Biochemist: The target is an MPN domain-containing protein from Morganellaceae, possibly just one domain of it, and the binder is an antibody Fv.

Target: MKQQIHEVREYLSQQLYRTEQLSSPKDTEDFLAVHLGDKEQEVFAVIFLNGQNQVIQYAEMFNGTINYTSIFPREIAKLGLKLNAANIICAHNHPSGTPTPSESDIAATRTLKETMKLLDITLLDHIIVAGGKTVSLAERGLV

Starting Fv: VH: EVQLVESGGGLVQPGGSLRLSCAASGYTYLSEYIHWVRQAPGKGLEWIGGIDLLDGQIIFSPKFKGRFTISADTSKNTAYLQMNSLRAEDTAVYYCARLDRRTRGFYWGQGTLVTVSS VL: DIQMTQSPSSLSASVGDRVTITCRASSSSRYGIFHWYQQKPGKAPKLLIYSASTLQSGVPSRFSGSRSGTDFTLTISSLQPEDFATYYCQQTFGLITFGQGTKVEIK

Where is the site?

Structural biologist: The heavy chain (HC) meets polar loops around Gln52 and Asn84, while the light chain (LC) covers Pro25, Ile89 and Leu124 beside the acidic Glu29 and Asp125. Binder residues carry HC or LC, target residues have no prefix, and numbering is sequential along each chain. All structures and outcomes are computed, not measured, with each effect judged by comparing predicted interfaces. Each design is set against the incumbent, the best so far.

Biochemist: What happens with LC Y31V and LC I96A?

Structural biologist: Predicted binding is greatly reduced. In CDR-L1, LC Tyr31 lies against Pro25, Thr28, Ile89 and Leu124 and hydrogen-bonds to Asp125, whereas LC Ile96 makes no consistent contact. The variant cannot be placed reliably, but valine probably lacks the reach, and has no hydroxyl.

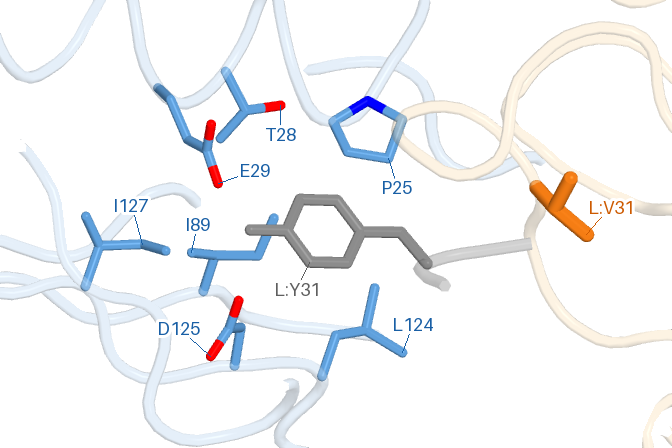
LC Y31V, overlaid on the starting pose near Pro25, Ile89 and Asp125, with the old side chain gray, the new orange and target residues blue. In every panel, a dashed line is a polar contact in that particular model; the description keeps to bonds found in a majority of the models.

Biochemist: And HC G50S with HC R101K?

Structural biologist: That design is predicted to bind worse. HC Gly50 only grazes Gln52, but HC Arg101 in CDR-H3 hydrogen-bonds to the Asn84 side chain and the backbone of Asn84 and Ala85. The new pose is uncertain; lysine keeps the charge but may not replace the guanidinium's spread of donors.

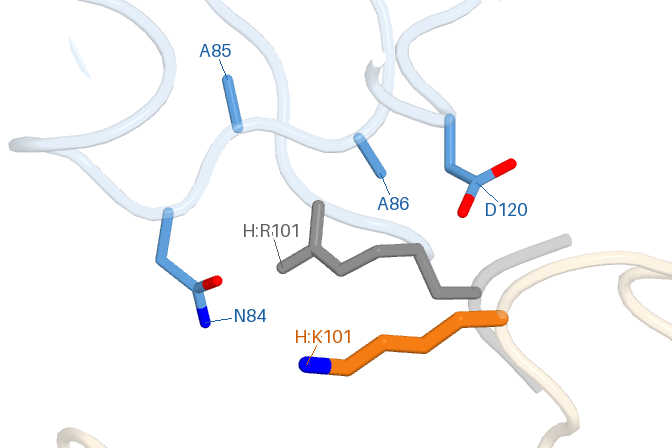
HC R101K beside Asn84, Ala85 and Asp120.

Biochemist: How about HC R101I, LC S28M and LC R30N?

Structural biologist: They come out behind in the prediction. LC Ser28 hardly meets Pro25, but LC Arg30 forms salt bridges with Glu29 and Asp125 and a hydrogen bond to Ser136. With no dependable pose, I can only suspect the loss of either arginine.

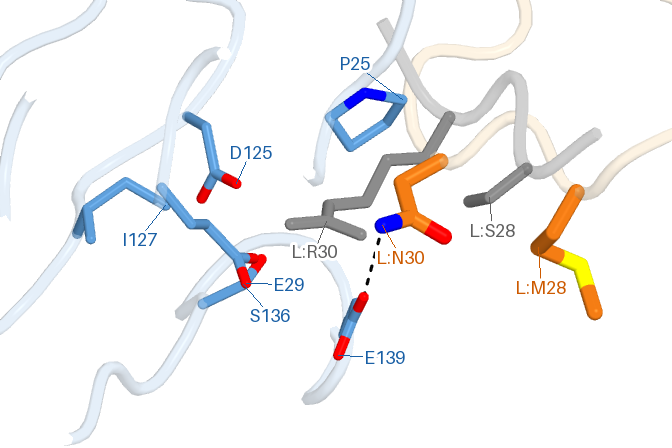
LC R30N and LC S28M near Pro25, Glu29 and Asp125.

Biochemist: What of HC I59M, LC S28R and LC S29P?

Structural biologist: The set is predicted to be damaging. HC Ile59 in CDR-H2 rests on Gln52 and Gln54, and both serines merely brush Pro25. Proline might distort CDR-L1, but the variant's placement is unclear and the contacts single out no cause.

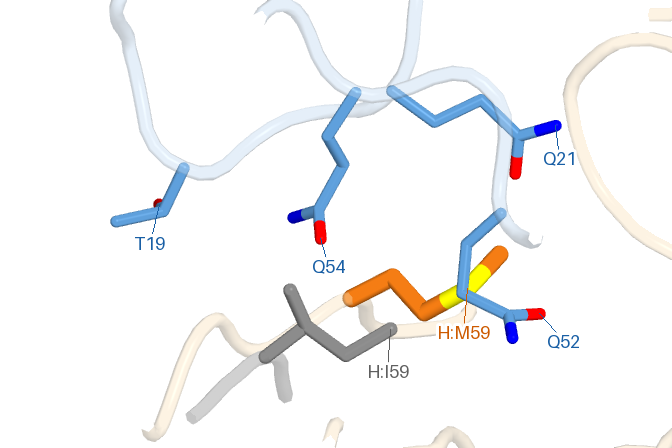
HC I59M near Gln21, Gln52 and Gln54.

Biochemist: Take HC R102V, LC S28N and LC Y31F.

Structural biologist: Predicted binding is reduced. HC Arg102 and LC Ser28 only skim Asp120 and Pro25, respectively. No clear pose emerges, but phenylalanine lacks the hydroxyl that LC Tyr31 offers Asp125, a plausible cost.

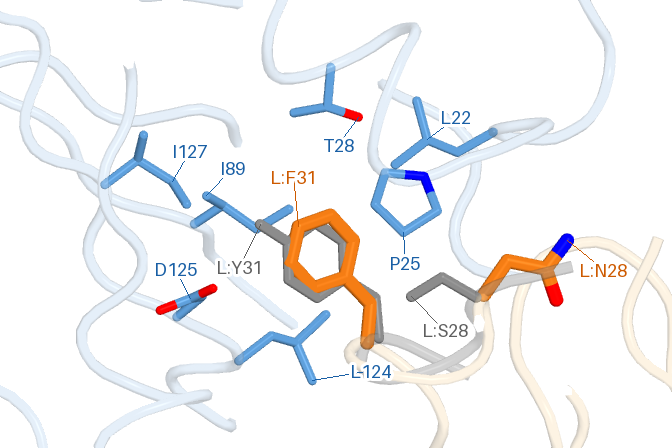
LC Y31F and LC S28N near Pro25, Leu124 and Asp125.

Biochemist: And LC Y31F with HC L99Y and LC G94S?

Structural biologist: This is predicted to destabilize the complex. HC Leu99 sits at the margin by Gly51, as does LC Gly94 by Leu22, Gln52 and Asn53. The arrangement is unresolved, and the missing hydroxyl is again a suspect.

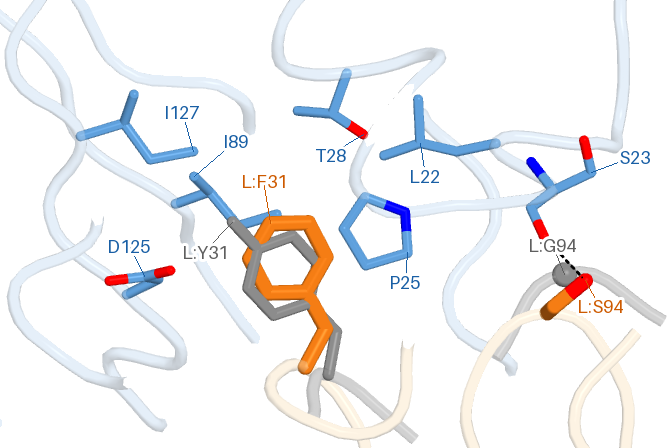
LC Y31F and LC G94S near Leu22, Pro25 and Asp125.

Biochemist: What about HC Y33L and LC Y31I?

Structural biologist: The pair is predicted to bind much worse. HC Tyr33 in CDR-H1 leans on Gly51 and hydrogen-bonds to its backbone. The variant has no trustworthy pose, but both designs lacking a ring at LC position 31 fall further than those with phenylalanine, suggesting that its broad face matters.

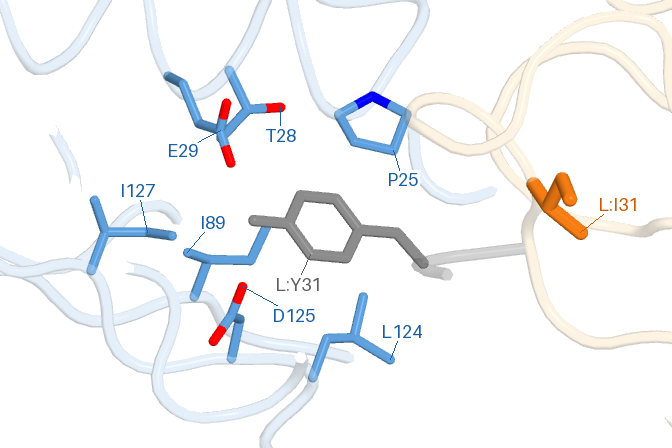
LC Y31I, overlaid on the starting pose near Pro25, Ile89 and Asp125.

Biochemist: How do HC R101E and HC R104K fare?

Structural biologist: They come out behind in the prediction, without a settled pose. HC Arg104 in CDR-H3 hydrogen-bonds to Asn87, Thr122 and the backbone of Ala86 and Asp120. Lysine can still donate such bonds, whereas glutamate in place of HC Arg101 cannot and may be repelled by Asp120.

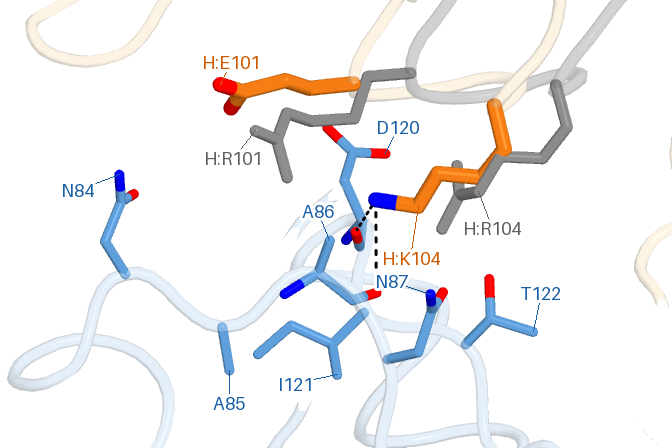
HC R104K and HC R101E near Asn84, Ala86 and Asp120.

Biochemist: And LC R30Y with LC Y31F?

Structural biologist: That is predicted to be damaging. The modelled placement is doubtful, but the substitutions remove both the charge and the hydroxyl that engage Asp125, and rings alone probably suit this acidic patch poorly.

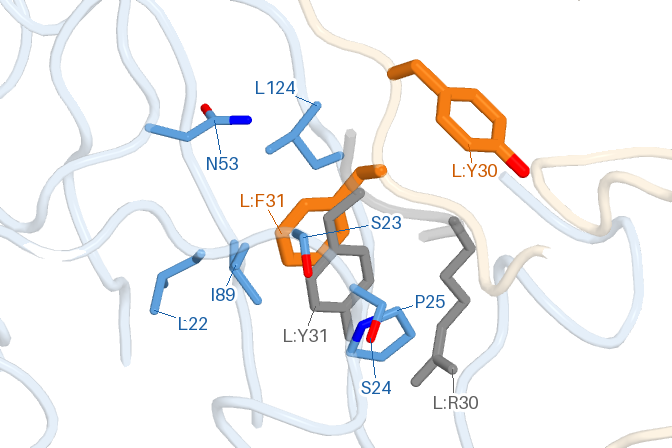
LC Y31F and LC R30Y near Pro25, Ile89 and Leu124.

Biochemist: What do HC Y33D and LC I96M do?

Structural biologist: They reduce predicted binding. Aspartate cannot copy the fit of HC Tyr33 against Gly51, and burying its charge could be costly. LC Ile96 has no regular target partner, and without a reliable pose the cause stays open.

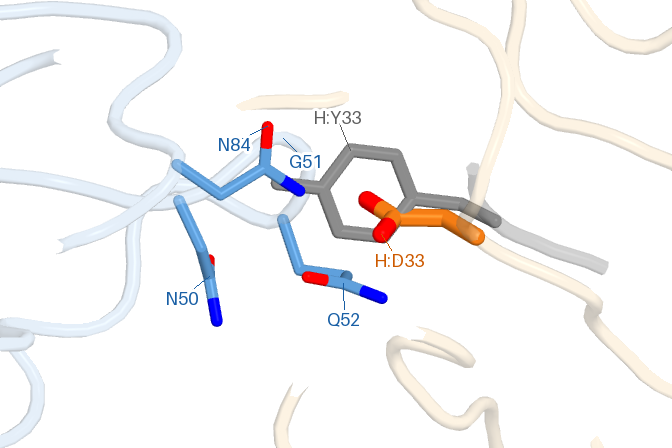
HC Y33D near Asn50, Gly51 and Gln52.

Biochemist: Consider HC R101K with LC G94M.

Structural biologist: The design is predicted to bind worse, and its orientation is uncertain. Lysine may again fall short at Asn84 and Ala85, or methionine may crowd the space between CDR-L3 and Leu22.

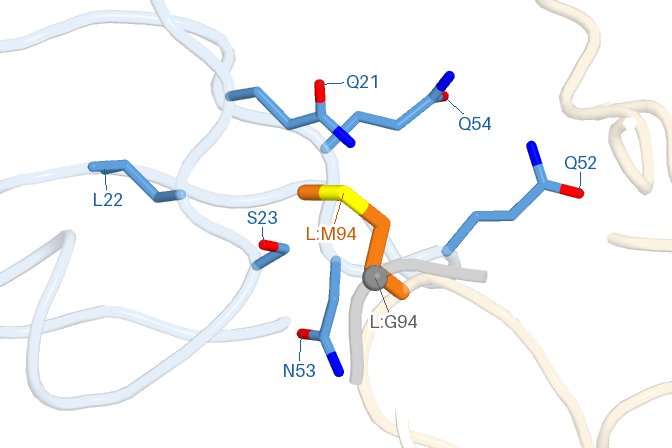
LC G94M near Gln21, Leu22 and Asn53.

Biochemist: How about HC L54Q, LC S28V and LC F93H?

Structural biologist: They are predicted to destabilize the complex. LC Phe93 in CDR-L3 nestles against Ser23, Ser24 and Asn53, while HC Leu54 just reaches Asn84 and LC Ser28 skirts Pro25. The pose is ill-defined, though the more polar histidine may pack less well.

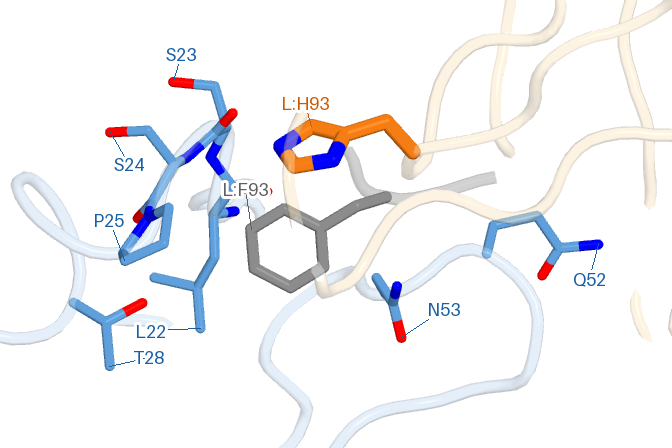
LC F93H near Ser23, Ser24 and Asn53.

Biochemist: And HC Y33S with HC R104K?

Structural biologist: Predicted binding is improved, and this becomes the incumbent. HC Ser33 gives up the Gly51 contacts and sits against Gln52. HC Lys104 keeps the hydrogen bonds to the Ala86 and Asp120 backbone, but not those to Asn87 and Thr122. Gln52 trades its hydrogen bond with HC His35 for one with the HC Gln57 backbone, and HC Arg102 settles against Asp120. Perhaps a small, neutral serine makes room for Gln52 as leucine and aspartate do not, though neither substitution is isolated.

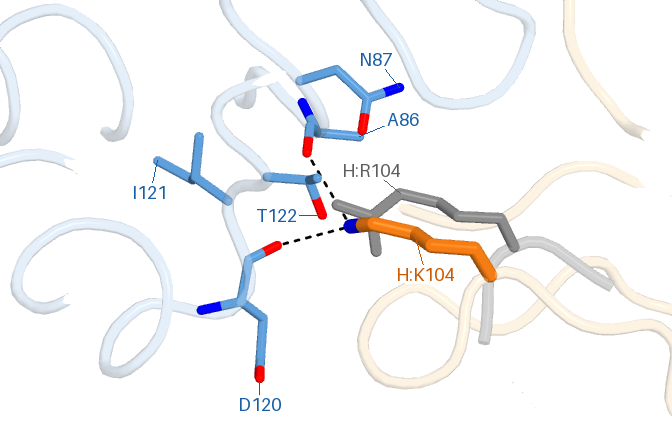
HC R104K beside Ala86, Asn87, Asp120 and Thr122.

Biochemist: On that background, what about HC L54F and LC S29N?

Structural biologist: The pair is predicted to bind much better, so both are carried forward. HC Leu54 lies against Asn84 in the incumbent, and phenylalanine extends that to Leu83. LC Asn29 reaches Pro25, where serine had no lasting contact. Hydrogen bonds appear from the HC Ser31 backbone to Asn84 and from HC Gln57 to the Val55 backbone, and HC Asp52 meets Asn50. Packing is lost between HC Arg102 and Asp120, LC Arg30 and Ala138, and LC Phe93 and Ser24. Fuller coverage of the site's edges may outweigh those losses.

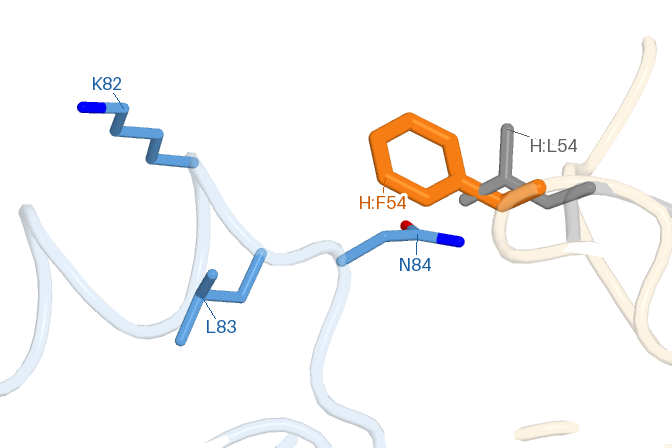
HC L54F beside Lys82, Leu83 and Asn84.

Biochemist: And adding HC Q57G, LC I33F and LC G94S?

Structural biologist: They are predicted to be advantageous and join the incumbent. HC Gly57 drops the glutamine's contacts with Gln54 and Val55 but keeps the backbone hydrogen bond to Gln52. LC Phe33 reaches Leu124, which isoleucine did not consistently touch. LC Ser94 replaces a glancing contact with hydrogen bonds to Gln21 and the Leu22 backbone. HC Ile59 also packs against Gln54, and LC Arg30 regains Ala138. The credit cannot be divided, but the earlier setback with LC G94S may reflect its companions.

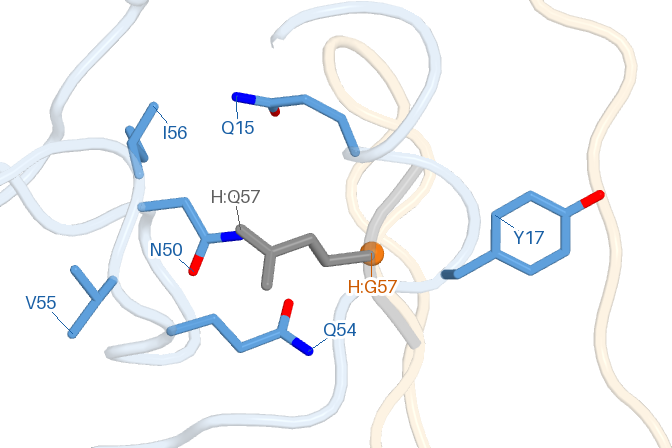
HC Q57G near Asn50, Gln54 and Val55.

Biochemist: Which design is best overall?

Structural biologist: This one, which is predicted to bind much better than the start, with a confidently modelled interface. It carries HC Y33S, L54F, Q57G and R104K, and LC S29N, I33F and G94S.

Final Fv: VH: EVQLVESGGGLVQPGGSLRLSCAASGYTYLSESIHWVRQAPGKGLEWIGGIDLFDGGIIFSPKFKGRFTISADTSKNTAYLQMNSLRAEDTAVYYCARLDRRTKGFYWGQGTLVTVSS VL: DIQMTQSPSSLSASVGDRVTITCRASSSNRYGFFHWYQQKPGKAPKLLIYSASTLQSGVPSRFSGSRSGTDFTLTISSLQPEDFATYYCQQTFSLITFGQGTKVEIK

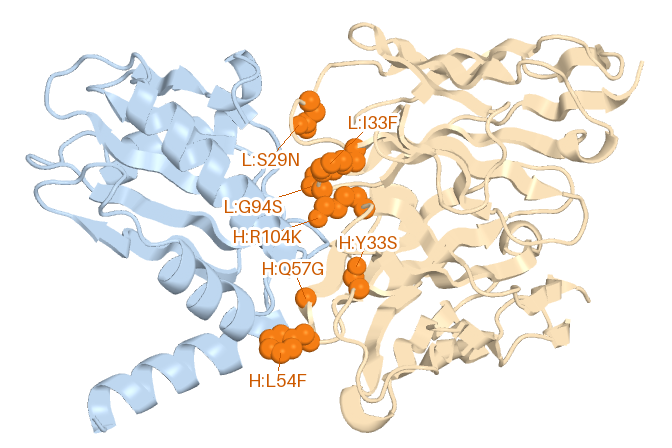
The final complex, with the target pale blue, the binder pale orange and side chains that differ from the start as orange spheres.

Biochemist: So what does this target want from a binder?

Structural biologist: The predictions favor LC Arg30 against Glu29 and Asp125, and LC Tyr31 with its ring on Pro25, Ile89 and Leu124 and its hydroxyl at Asp125. They also favor hydrogen-bond donors in CDR-H3: arginine at HC position 101 for Asn84 and Ala85, and lysine or arginine at HC position 104 for the Ala86 backbone.

Around that core, they favor small, neutral residues at HC positions 33 and 57 near Gln52, with HC Ile59 alongside. Phenylalanine suits HC position 54 and LC positions 33 and 93, while LC Asn29 and LC Ser94 offer compact polar side chains at the edges.

They disfavor replacing LC Arg30, HC Arg101 or LC Tyr31, especially swapping that tyrosine for an aliphatic residue. Since every design combines substitutions, each preference remains an inference.